The site on this bacterial thioredoxin domain-containing protein posed a mixed chemical problem: lysine and arginine side chains lay among aromatic and aliphatic ones, largely on loops, so a binder had to accommodate both charge and nonpolar surface. All structures described here were computed, and every change in binding reflects a model's assessment of the predicted interface rather than a measurement.

Target sequence: MAMNTTYAAQEPSRNEVDALEGATLIEFGAPWCGFCRAAQPLIEQAFQDHPAIRHLKIEDGSGRRLGRSFKVKLWPTLIFFRNGQEVSRLVRPASTDDIRQGLAGIDQ

Starting minibinder, 71 residues: QNLLERLIRGIDLMIREAKRLLRQGIRPSRMSSLIKELEFIKDYLVEEGGEDDDEDLYNAALKNFERQVNQ

Co-folded model of the target and the binder:
């Protein structure tokens, strides 16, 4: 299973994210966020074709350093990384196809 | 009175109204989520404001507020 359905117990540091190798999607959101819940089936559908991509599901909010370091302002925000570098991002995605394109852009 | 202060005040007014509706029991799950989003946006503007997209962030907050209050 490539996609996480629960928020990580502890967020990684910015340095840990910058050091990740390969393809990673970081999903920023909050459990009470309606836009985040609406995006879950879209992300799940898009991930079916990309099971090897690392998925980090990170709760964001006041005082959360990782989201602030990436200037995350609205939820959900999906950031697509290759070898620790941001390739693209989606804010409040409403289309499985847009998420698929983001995943394809970082999958080998 | 600069633009950033006006935007923050506008968000405060939206928070106040959403809290009023929550106290009346009007769509309490929606109002609670809306308040949390508005408070996050306000905190962002207070701490990191003065950027070119401040108004865009305010407009996103206003659009969501109107959607949640009017639907």
């Amino acid at each position: 299973m490539a996609m996480n359905t629960t928020y990580a117990a502890q967020e990684p540091s910015r340095n840990e994210v910058d050091a990740l190798e390969g393809a990673t999607l970081i999903e920023f959101g909050a459990p009470w966020c309606g836009f985040c819940r609406a995006a879950q089936p879209l992300i799940e559908q898009a991930f079916q074709d990309h099971p090897a991509i690392r998925h980090l599901k990170i709760e964001d909010g006041s005082g959360r350093r990782l989201g602030r370091s990436f200037k995350v302002k609205l939820w959900p925000t999906l950031i697509f990384f290759r070898n620790g570098q941001e390739v693209s991002r989606l804010v409040r995605p409403a289309s499985t196809d847009d998420i698929r394109q983001g995943l394809a852009g970082i999958d080998q | 009175q600069n633009l950033l202060e006006r935007l923050i005040r506008g968000i405060d007014l939206m928070i106040r109204e959403a809290k009023r509706l929550l106290r009346q029991g009007i769509r309490p799950s929606r109002m609670s989520s809306l308040i949390k989003e508005l408070e996050f946006i306000k905190d962002y503007l207070v701490e990191e404001g003065g950027e070119d997209d401040d108004e865009d962030l305010y407009n996103a907050a206003l659009k969501n507020f109107e959607r949640q209050v009017n639907q």

The binder met the target through its second and third helices and the loop between them. Each design carried one mutation in the template, the best binder found up to that point.

## Design 1: Glu51Tyr

With Glu51Tyr in place, the binder was predicted to underperform the template. The loop glutamate had formed salt bridges with target Lys71 and Lys73, whereas the tyrosine variant could not be confidently placed on the target. A neutral ring was presumably a poor substitute for a carboxylate between these lysines.

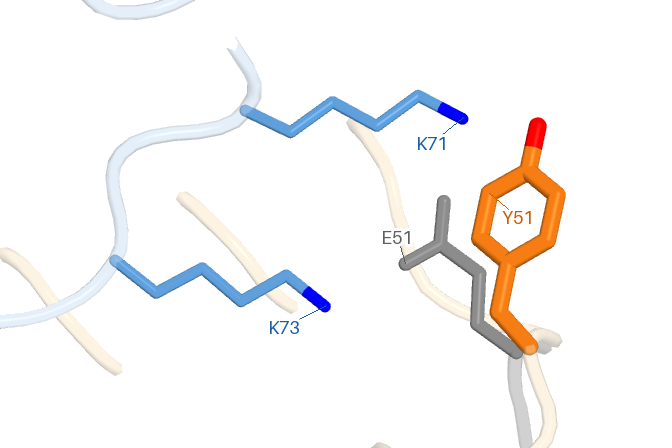
Glu51Tyr beside target Lys71 and Lys73, with the old side chain in gray, the new in orange and target residues in blue. Dashes in these pictures mark polar contacts in a single prediction; the text goes by what most predictions agree on, which may be fewer bonds.

## Design 2: Phe40Ile

The complex bearing Phe40Ile was predicted to be looser than the template's. From helix 2, the phenylalanine had rested against target Gly61, Lys73 and Trp75; with isoleucine, no reliable binding mode emerged. A shorter, branched side chain may not have reproduced the fit of a flat ring.

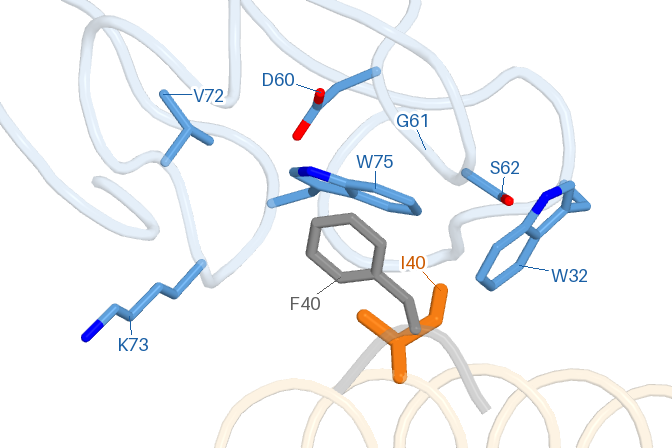
Phe40Ile among target Gly61, Lys73, Trp75 and neighbouring residues.

## Design 3: Asn64Leu

With Asn64Leu, the binder was expected to bind less tightly. The helix 3 asparagine had lain against target Phe35. Leucine might seem a natural partner for that ring, yet the modelled complex became uncertain, for reasons the contacts did not reveal.

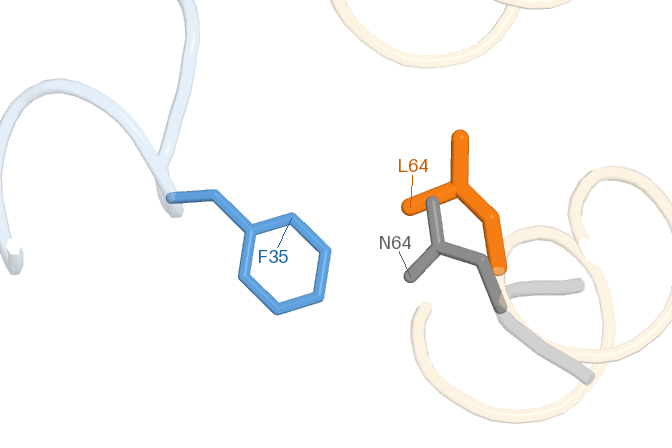
Asn64Leu next to target Phe35.

## Design 4: Ser33Glu

Ser33Glu yielded a binder predicted to grip the target more firmly. The helix 2 serine had hydrogen-bonded to the backbone of target Trp32. Glutamate instead lay against that tryptophan and formed a salt bridge with target Arg37, suggesting that its length and charge both helped. This design became the template.

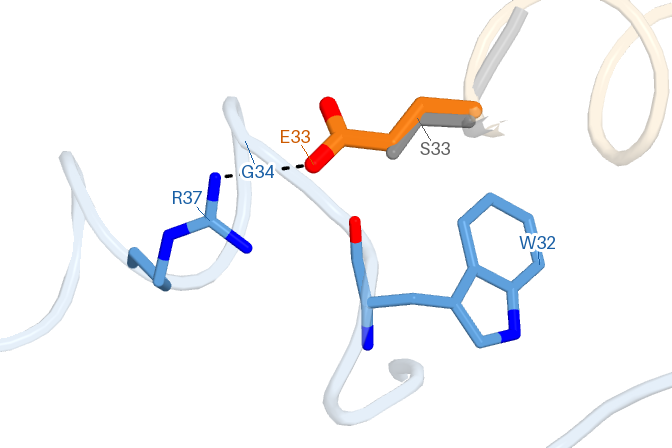
Ser33Glu near target Trp32, Gly34 and Arg37.

## Design 5: Glu33Leu

With Glu33Leu in place, the binder was predicted to fall far short of the new template. Leucine could in principle cover target Trp32 but could not pair with target Arg37, and no dependable docking was found. Nonpolar bulk apparently could not replace the charge.

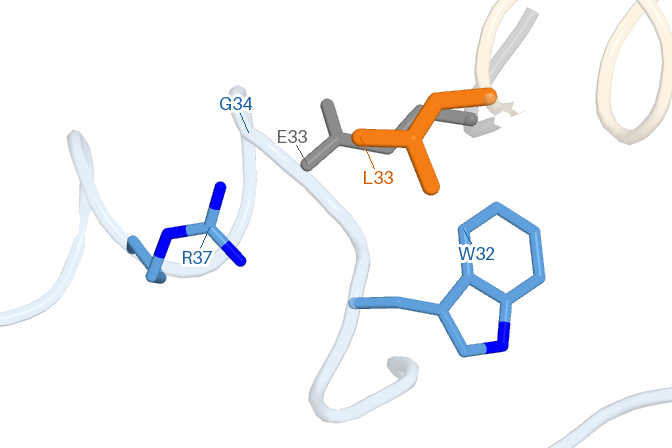
Glu33Leu near target Trp32, Gly34 and Arg37.

## Design 6: Glu33Ile

The complex bearing Glu33Ile was computed to be much looser. Isoleucine likewise removed the carboxylate facing target Arg37 and left the binder's placement unresolved. The similar result with differently branched side chains pointed to their shared nonpolar character as the likely cause.

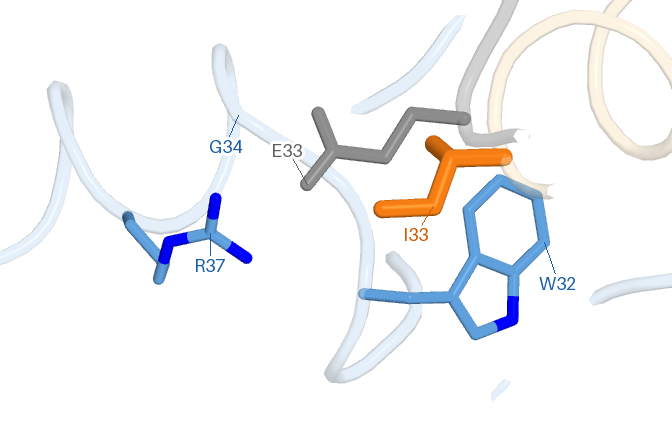
Glu33Ile near target Trp32, Gly34 and Arg37.

## Design 7: Glu51Arg

With Glu51Arg, modelled binding was less tight. A positive charge replaced the loop's partner for target Lys71 and Lys73, and no trustworthy complex was obtained. Repulsion was plausible, but since neutral tyrosine had also been unfavorable, losing the salt bridges may have been enough.

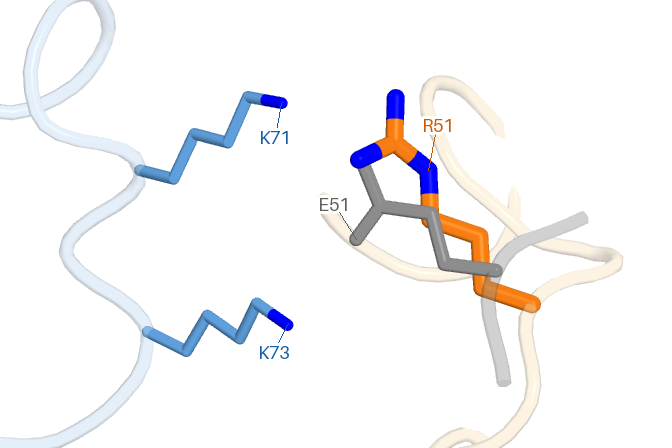
Glu51Arg beside target Lys71 and Lys73.

## Design 8: Phe40Glu

Phe40Glu gave a weaker predicted grip than the template's. Glutamate still touched target Trp75, reached Trp32 and hydrogen-bonded to the Ser62 backbone, but gave up Gly61 and Lys73. Binder Glu37 gained contact with target Trp32, while binder Asp43 lost its hydrogen bond to target Ser62. The new contacts probably did not compensate for removing the ring and placing a charge among tryptophans.

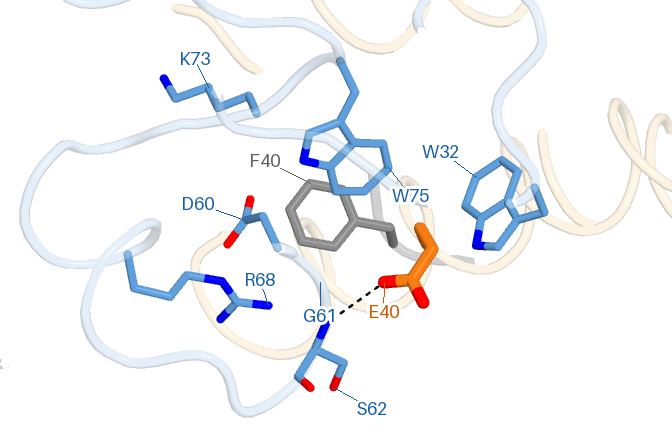
Phe40Glu among target Trp32, Ser62, Lys73, Trp75 and neighbouring residues.

## Design 9: Asp53Ser

With Asp53Ser in place, the binder was expected to bind less well than the template. The loop aspartate's salt bridge with target Lys73 became a hydrogen bond from serine. Contact thus survived, but a neutral hydroxyl presumably attracted the lysine less strongly.

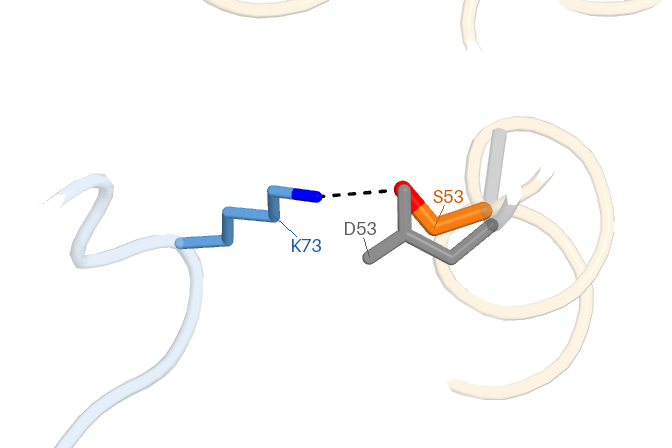
Asp53Ser beside target Lys73.

## Design 10: Leu57Trp

The complex bearing Leu57Trp was predicted to be far looser. The helix 3 leucine had nestled against target Lys73 and Leu74, while the tryptophan variant had no well-defined position on the target. The indole was probably too large for this space.

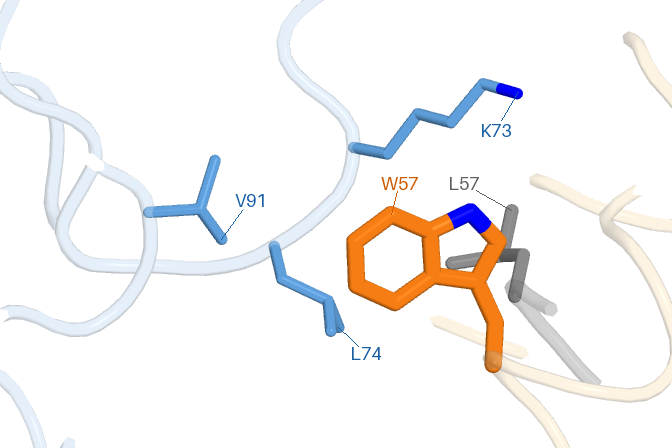
Leu57Trp near target Lys73, Leu74 and Val91.

## Design 11: Glu39Gln

With Glu39Gln, the binder was predicted to bind more tightly. Neither side chain at this helix 2 position touched the target consistently, so the contacts did not explain the gain. Removing a charge may have affected the binder's own helix. The mutation joined Ser33Glu in the template.

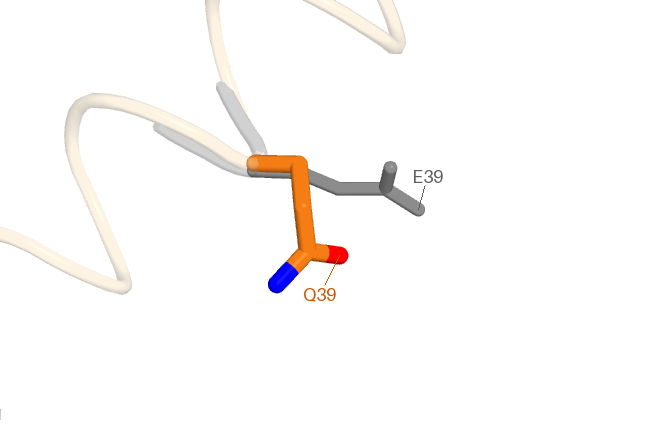
Glu39Gln, with no target residue close enough to be drawn.

## Design 12: Glu47Lys

Glu47Lys yielded a binder expected to hold the target less firmly. The helix 2 glutamate had formed a salt bridge with target Arg68; lysine made no lasting contact, and binder Tyr44 also lost its packing against that arginine. The carboxylate may therefore have helped position Arg68 for the tyrosine.

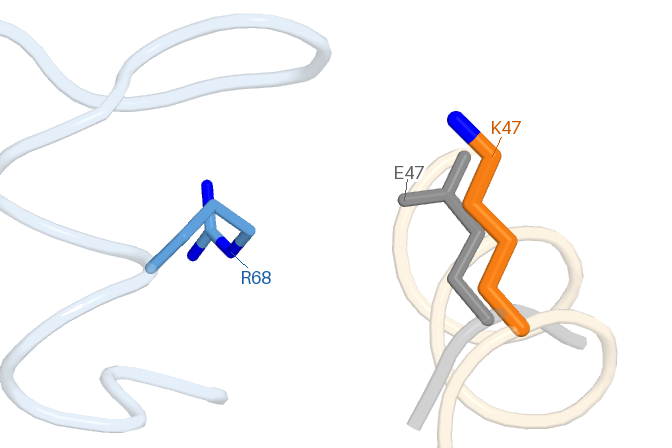
Glu47Lys beside target Arg68.

## Design 13: Lys36Tyr

With Lys36Tyr in place, the binder was predicted to perform far worse than the template. The helix 2 lysine had lain against target Trp32, but tyrosine made no stable contact with the target. Although aromatic rings can stack, this rigid one seemingly could not settle where the flexible chain had.

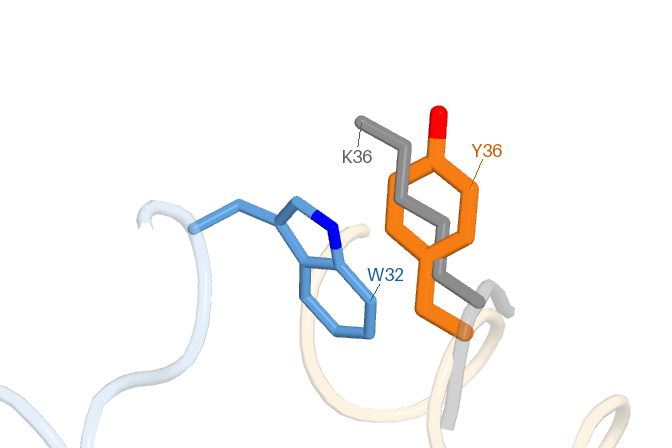
Lys36Tyr next to target Trp32.

## Design 14: Phe40His

The complex bearing Phe40His was predicted to be far tighter. Histidine kept the packing against target Trp75 and exchanged that against Gly61 and Lys73 for a hydrogen bond to the Lys73 backbone. Target Ser62 switched its hydrogen bond from binder Asp43 to Glu47, binder Asp53 gained packing against target Lys73, and binder Glu33 lost its contact with target Trp32.

Unlike phenylalanine, isoleucine or glutamate, histidine combined a flat ring with hydrogen bonding, which plausibly suited a site offering both an indole and exposed backbone. The surrounding rearrangements may also have contributed. This design became the template.

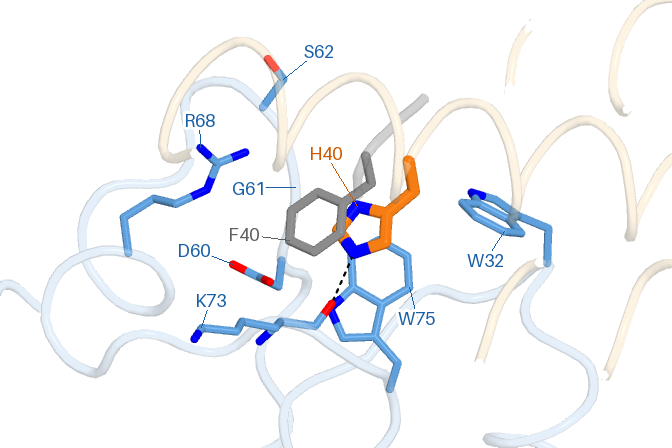
Phe40His among target Ser62, Lys73, Trp75 and neighbouring residues.

## Design 15: Asp53Asn

With Asp53Asn, computed binding was less tight. Asparagine preserved the packing against target Lys73 but replaced the salt bridge with a hydrogen bond. Because the amide is nearly the same shape as aspartate, this result, together with the serine variant, implicated the negative charge.

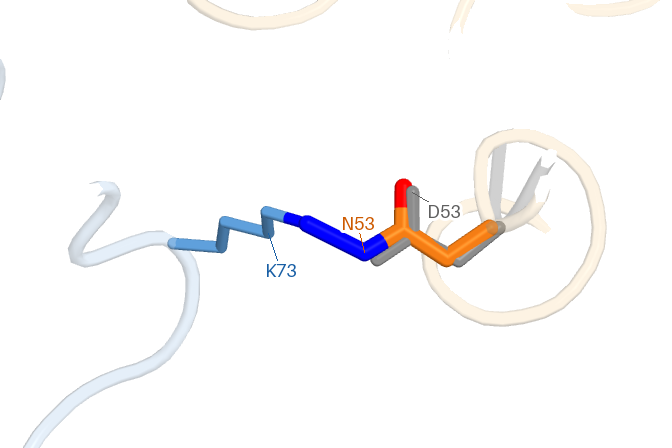
Asp53Asn beside target Lys73.

## Design 16: Lys36Leu

Lys36Leu yielded a binder predicted to grip about as firmly as the template. Leucine lay against target Trp32 as lysine had, suggesting that this position needed aliphatic contact, which tyrosine had not supplied, more than a positive charge. The template kept its lysine.

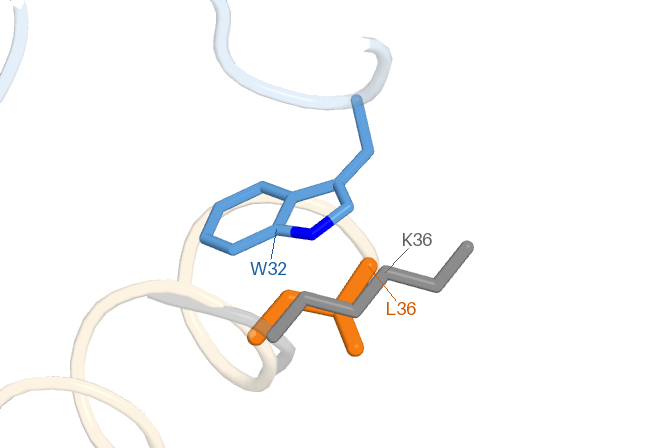
Lys36Leu next to target Trp32.

## Design 17: Glu33Ser

With Glu33Ser in place, the binder was predicted to underperform the template. The restored serine only grazed target Trp32 and Arg37, and the salt bridge was gone. Since glutamate no longer packed against Trp32 in this template, its advantage most likely came from pairing with Arg37.

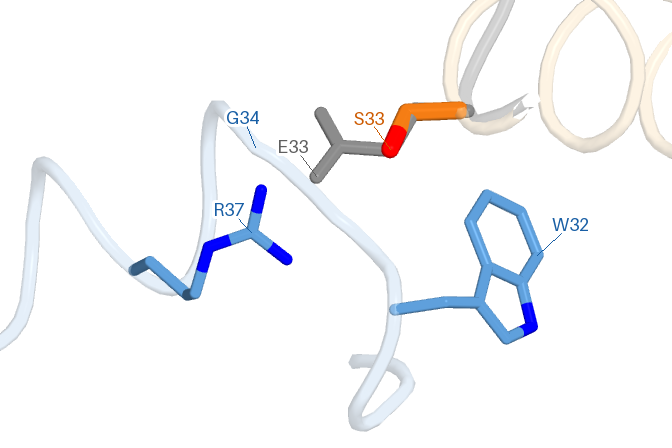
Glu33Ser near target Trp32, Gly34 and Arg37.

## What the predictions favored

The best binder was design 14, carrying Ser33Glu, Glu39Gln and Phe40His. Its interface was modelled with confidence, and its predicted binding was far better than that of the starting design.

Final sequence: QNLLERLIRGIDLMIREAKRLLRQGIRPSRMSELIKELQHIKDYLVEEGGEDDDEDLYNAALKNFERQVNQ

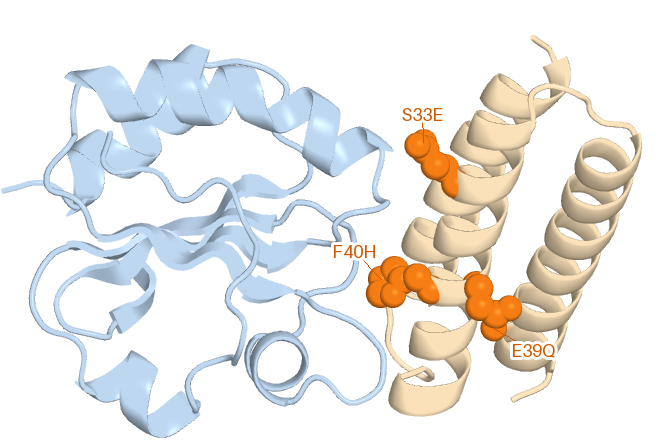
The final complex, with the target in pale blue, the binder in pale orange and side chains that differ from the start as orange spheres.

The predictions favored carboxylates opposite the target's basic residues: binder Glu33 for Arg37, Glu47 for Arg68, Glu51 for Lys71 and Lys73, and Asp53 for Lys73. Binder Glu37 and Glu48 also paired with target Arg92 and Arg68, respectively, but were never varied. Nor were binder Tyr44, against target Arg68 and Lys73, or Ile41 and Ala60, against target Leu74.

At binder position 40, the preferred side chain was histidine, a small polar ring that met both target Trp75 and the Lys73 backbone. Position 36 accepted lysine or leucine against target Trp32, and position 57 favored leucine against target Lys73 and Leu74. Asparagine at 64, beside target Phe35, and glutamine at 39 were preferred for reasons that remained unclear.

The changes to avoid, according to the predictions, were neutralizing or reversing the tested salt-bridging carboxylates, placing isoleucine or glutamate at 40 or leucine at 64, and above all introducing nonpolar side chains at 33 or bulky aromatic ones at 36 and 57.